# Designing a minibinder against a DUF7684 domain

A tryptophan sits on a strand of this target, a DUF7684 domain-containing protein from Cytophagia, beside a helix rich in acidic residues. Our starting binder lays two helices across this site. All structures and binding effects here are model predictions, not experimental findings.

Target sequence: MKFLGTYLRTEREVYYASTKDQNWEKDLPIDNWLLVAIVDQEDEQLWEQVTEVCLNHHVTYICTLGKACEKLHDWFDESILIRRFNLGLPTDHENDFEYEPMTTWHNQFEEGFWFALNTAYDEYVDINKVICIDMTHEEHSELLSELLFKINEGGLPSD

Starting binder: MSIEQFRELIRALRDRRREPVREASKILKRFPGDPEIAREISRRIKELWLEYLRILLEFLRRERR

This is the structural model for those sequences.
Amino acid sequence: MKFLGTYLRTEREVYYASTKDQNWEKDLPIDNWLLVAIVDQEDEQLWEQVTEVCLNHHVTYICTLGKACEKLHDWFDESILIRRFNLGLPTDHENDFEYEPMTTWHNQFEEGFWFALNTAYDEYVDINKVICIDMTHEEHSELLSELLFKINEGGLPSD
Amino acid sequence: MSIEQFRELIRALRDRRREPVREASKILKRFPGDPEIAREISRRIKELWLEYLRILLEFLRRERR
């Protein structure tokens, strides 16, 4: 897992991993972390793997980016619901879900990354780490490093 | 039958959250670094998400009976 830097305003550490790497999940945190999932196409087998791993590691907040961000977002929501139901956990009241991860999707890449650094909060759990998981065939670590530097300088994403 | 309808419901409920999520970012860009505003916005977005999950769960429970 590659360290990209720290967002100075919220003190969130930013890391990068690609699902092309065989052991991409090895150093994944077990608490206090937010997922930035970068996804361009449907891949049911990969999505099942990533979703299961992230939920088992107690992800606090999920932000999806890329061409297939809406579909992956919906996949996470479905998985959260079905997993909870199949485990026999309570599902009768709003507060039964207070500790499930919040999910958002972002059609604008820079806006989504900015949102993950600045806007995504949980009422009960501090988010100390942002883990960018690249589920594409591309390499986004340099792009994200440059964007983090720009945001630390006070840059705002385009509207 | 119901899996396709369930997924259509997920999409429709997600689309209803689109504007609130967009507005959240717009507000916070005007007040960057204000943790009180960010926390309040996050709380409101979470409330909407929880309301939508409740609806989806009711659909799932009906399908499993």

Each variant is compared with the working design, the best binder so far.

## S25H/P35F

Binder S25, on helix 1, grazes target E111, W114 and F115; P35, on helix 2, has no steady contact. One would expect S25H/P35F to bind more weakly. H25 hydrogen-bonds to target H106 and packs against E111 and F115, while F35 meets R9 and T10. Either larger residue may disturb the fit nearby.

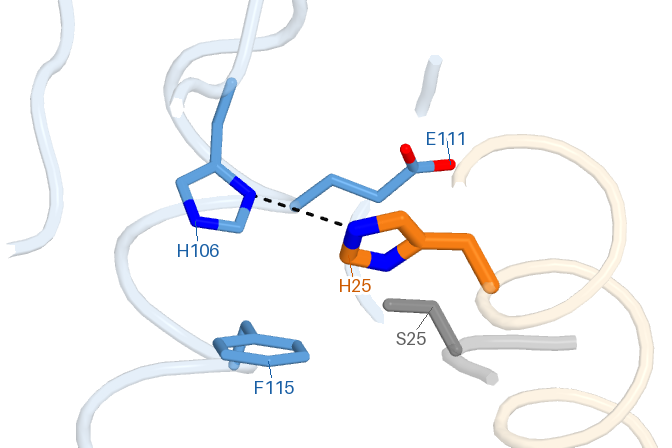
S25H with target H106, E111 and F115; the old side chain is gray, the new orange and the target's residues blue. Each close-up shows one of several predicted models, with close polar atoms joined by dashes; the text counts only contacts that most of the models share.

## R14Q

Binder R14, on helix 1, lies against target H73 and W105 and forms salt bridges with E70 and D74. R14Q is predicted to impair binding severely. Glutamine keeps W105 and a hydrogen bond to D74, but being neutral it forms neither salt bridge, the likely cost.

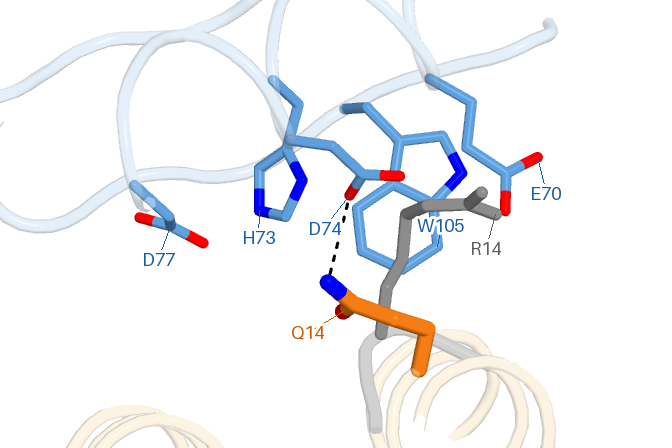
R14Q with target E70, H73, D74, D77 and W105.

## K29Q

Late in helix 1, binder K29 pairs with target E111 and D159 and touches W114 and P157. Given K29Q, the model expects essentially unaltered binding. Q29 rests on target W114, L156 and P157, so these salt bridges appear dispensable. The working design keeps lysine.

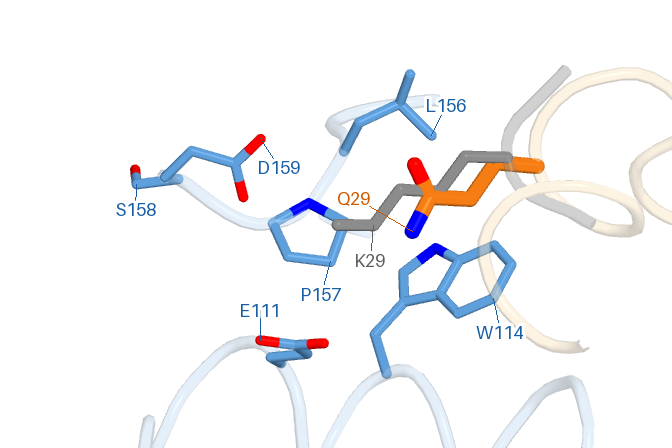
K29Q with target E111, W114 and L156 through D159.

## R54K

Binder R54, on helix 2, forms a salt bridge with target E94. The R54K variant should bind about as tightly, by prediction. Lysine still touches E94 without the bridge, suggesting that pair adds little. Arginine stays.

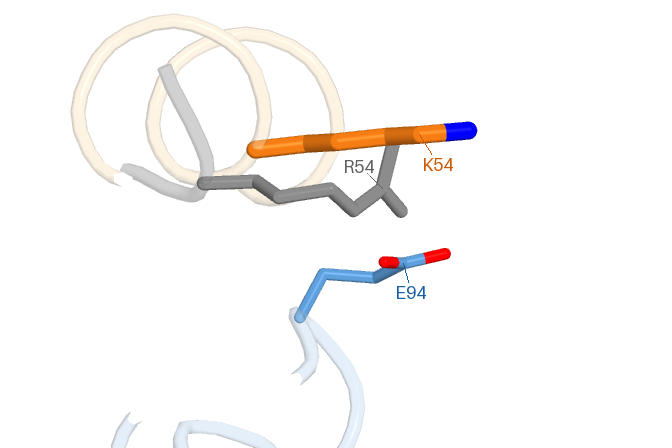
R54K with target E94.

## F6I/I45Y

Binder F6, on helix 1, brushes target E78 and L81; I45, on helix 2, packs against M102 and F115. Together the substitutions greatly impair predicted binding. I6 has no steady contact, Y45 keeps only F115, and binder W49 loses its hydrogen bond to target T103. Tyrosine may be too bulky, but F6I could also be responsible.

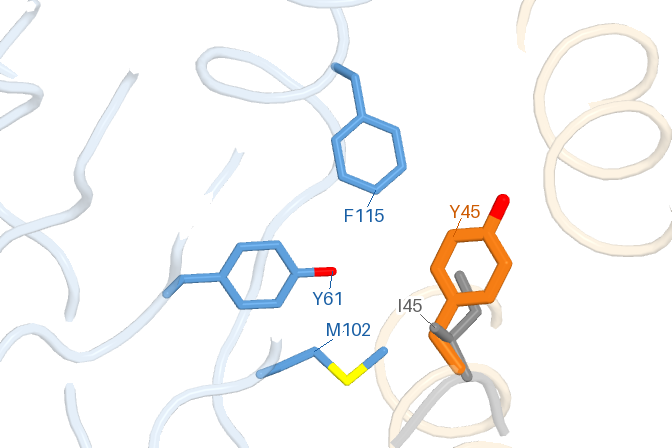
I45Y with target Y61, M102 and F115.

## I45M

Binder I45 now changes alone, from its seat against target M102 and F115. Given I45M, the model expects improved binding. Methionine also keeps only F115, so direct contacts do not explain the gain; its flexible chain may let the helices settle better. I45M enters the working design.

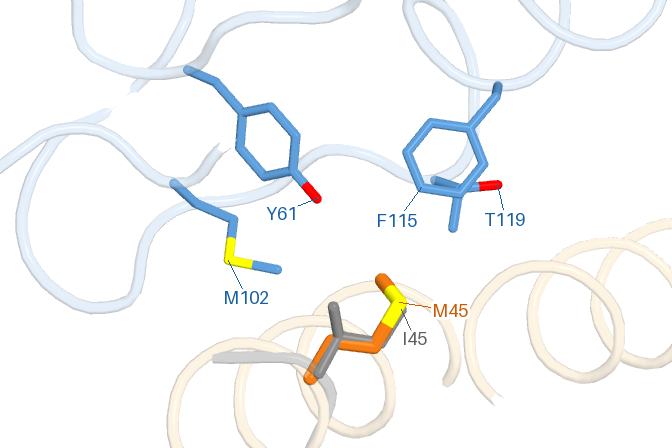
I45M with target Y61, M102, F115 and T119.

## L53M

Binder L53, on helix 2, packs against target L81 and F97. One would expect L53M to bind more tightly. Methionine keeps both and reaches target I80, probably filling this hydrophobic patch more fully. It is carried forward.

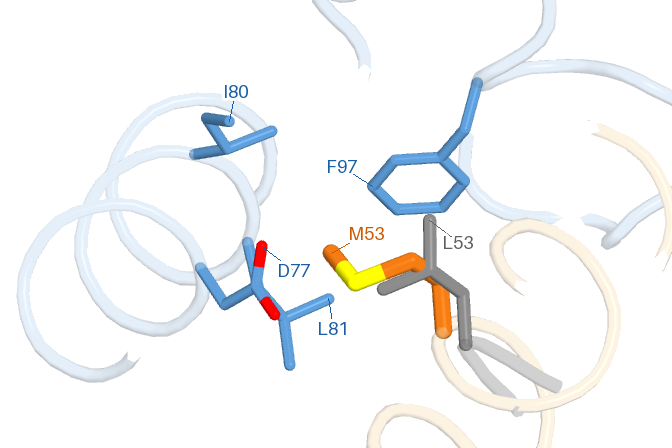
L53M with target D77, I80, L81 and F97.

## R11Y

Binder R11, on helix 1, only skims target D74. R11Y sharply impairs modelled binding. Tyrosine skims D74 too, so the contacts leave this loss unexplained.

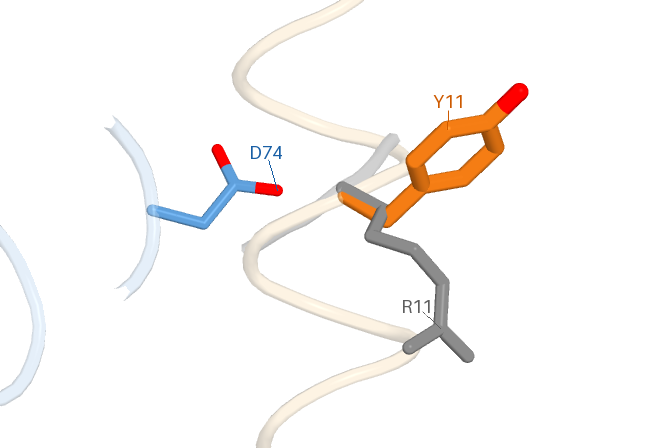
R11Y with target D74.

## A38Y/K46E

On helix 2, binder A38 touches target Y121. K46 touches M102, hydrogen-bonds to the backbone of E98 and E100, and pairs with D122. The model expects greatly diminished binding from A38Y/K46E. Y38 meets target N118 instead, while E46 loses the hydrogen bonds and sits near D122 and E123. Charge repulsion is plausible, though neither substitution is tested alone.

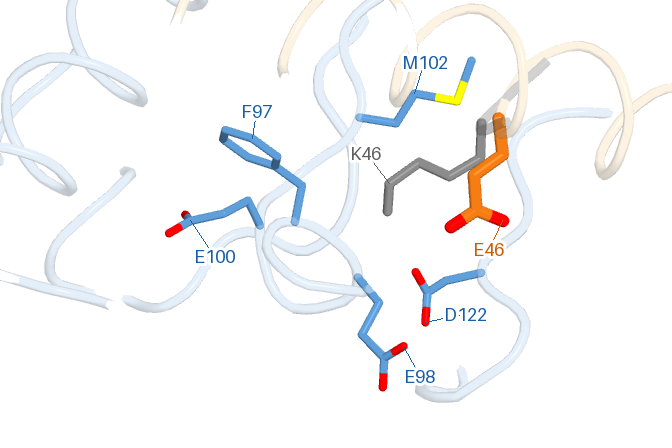
K46E with target F97, E98, E100, M102 and D122.

## R43Q

Binder R43, on helix 2, rests against target E123. One would expect R43Q to bind about as tightly. Glutamine hardly reaches E123, suggesting this contact matters little. The working design is unchanged.

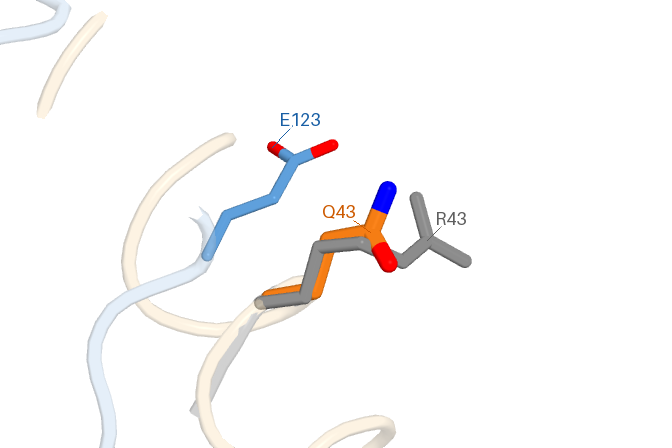
R43Q with target E123.

## R18H/S25T

On helix 1, binder R18 pairs with target E70 and lies against W105, while S25 grazes E111, W114 and F115. R18H/S25T impairs predicted binding. H18 keeps W105 but loses the salt bridge, and T25 packs against E111. The missing charge is a likely cause, though threonine, a poorer helix former, may contribute.

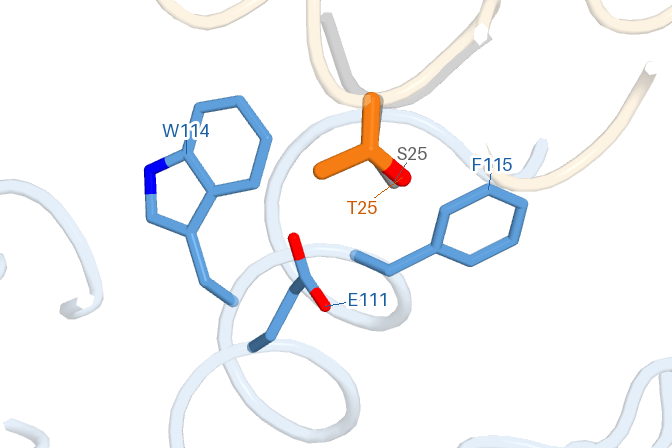
S25T with target E111, W114 and F115.

## S25Q/S42N

Binder S25 again starts with glancing contacts. S42, on helix 2, touches target Y121 and hydrogen-bonds to the backbone of T119 and Y121. Given S25Q/S42N, the model expects improved binding.

Q25 hydrogen-bonds to target E111 and T119 and packs against W114 and F115. N42 bonds to target Y61 and the T119 backbone, and touches A120 and Y121. The longer amides seem to reach partners that serine cannot. Their contributions cannot be separated, and both join the working design.

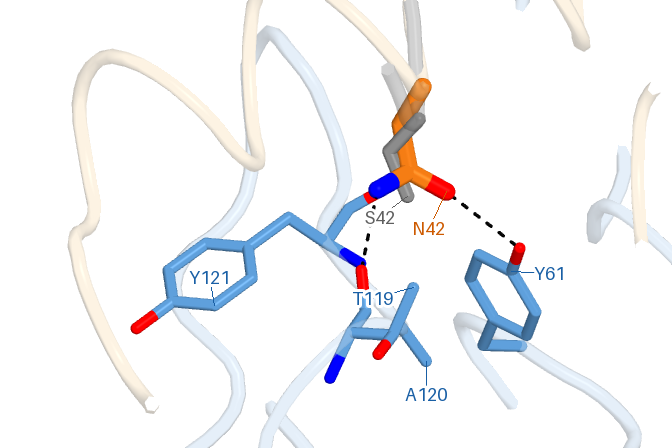
S42N with target Y61, T119, A120 and Y121.

## R14Y

Binder R14 still bridges target E70 and D74 beside H73 and W105. One would expect R14Y to bind far more weakly. Tyrosine hydrogen-bonds to H73 and D74 and touches W105, yet, as with glutamine, neutral contacts apparently cannot replace the salt bridges.

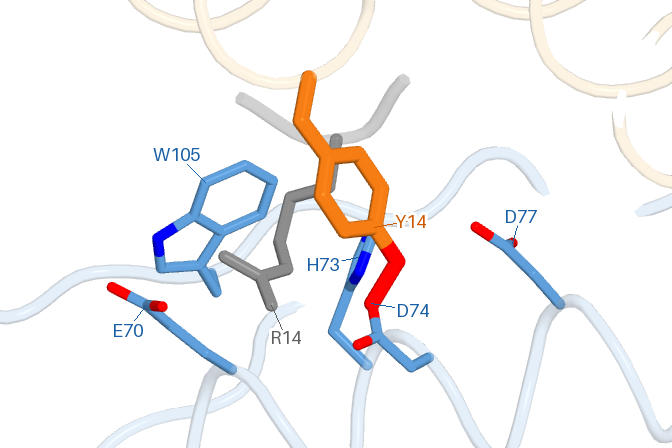
R14Y with target E70, H73, D74, D77 and W105.

## R14Y/L57A

The same substitution at the arginine bridging target E70 and D74 is paired with one at binder L57, which touches target L81, F85 and T91 from helix 2. Predicted binding is severely impaired. Y14 again lacks salt bridges, and A57 retains only L81. R14Y alone causes a large drop, so the cost of L57A is unclear.

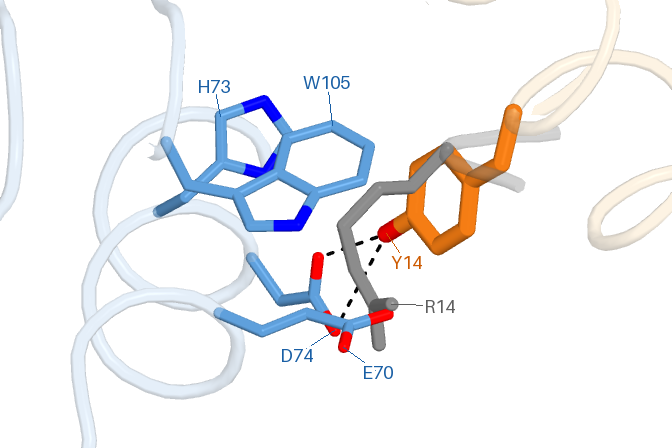
R14Y with target E70, H73, D74 and W105.

## R14Y/R18K

Binder R14 and R18 both pair with target E70 and flank W105; R14 also bridges D74, and R18 hydrogen-bonds to N107. Given R14Y/R18K, the model expects greatly diminished binding. Y14 keeps only W105, which K18 scarcely reaches. Losing both links to E70 probably hurts, but R14Y again obscures its partner's effect.

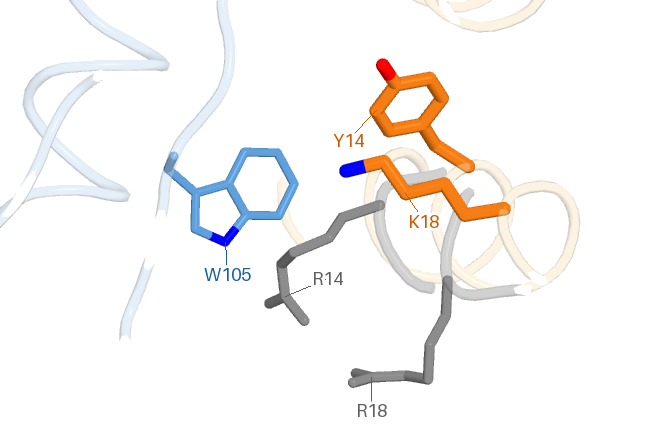
R14Y/R18K with target W105, the old binder laid onto the new pose.

## R11K

Binder R11 has just its light contact with target D74. One would expect R11K to bind more weakly. Lysine makes no steady contact, and binder R7 loses its salt bridge to target E78. Charge alone seems insufficient at position 11, though the contacts do not show why arginine is preferred.

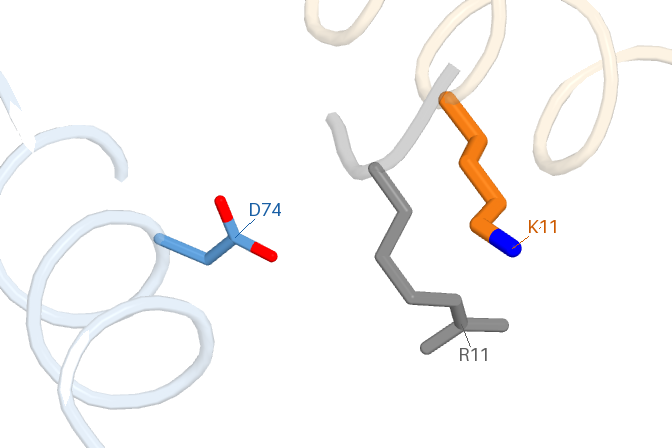
R11K with target D74.

## The final design

The best design carries S25Q/S42N/I45M/L53M. It is predicted to bind far better than the starting binder, with a confidently modelled interface.

Final binder: MSIEQFRELIRALRDRRREPVREAQKILKRFPGDPEIAREINRRMKELWLEYMRILLEFLRRERR

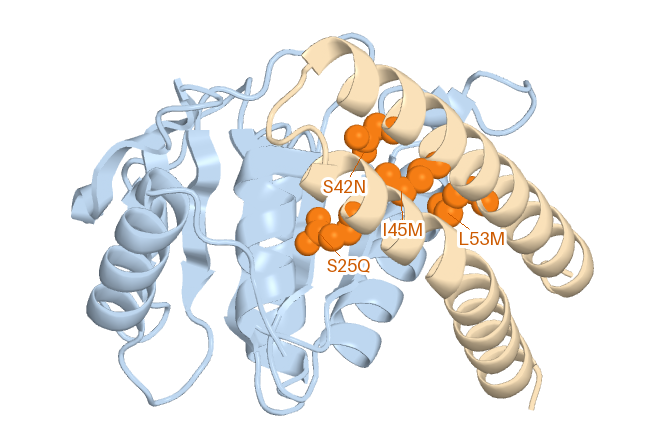
The final complex, with the target pale blue, the binder pale orange and the substituted side chains as orange spheres.

## What this target wants

On helix 1, the predictions favor arginine at binder position 14, bridging target E70 and D74 beside W105. They also favor keeping R11 and, less certainly, R18.

On helix 2, they favor methionine at 53, against target I80, L81 and F97, and at 45, near F115. Binder W49, never varied, hydrogen-bonds to target D77 and T103. Glutamine at 25 and asparagine at 42 are favored as a pair, bonding to target E111, T119 and Y61.

The predictions argue against neutral replacements for R14 and, on evidence from paired substitutions only, against an acid at 46 or aromatic bulk at 25, 35, 38 and 45. Binder positions 29, 43 and 54 tolerate the polar replacements tried, so only some charged contacts appear to carry this interface.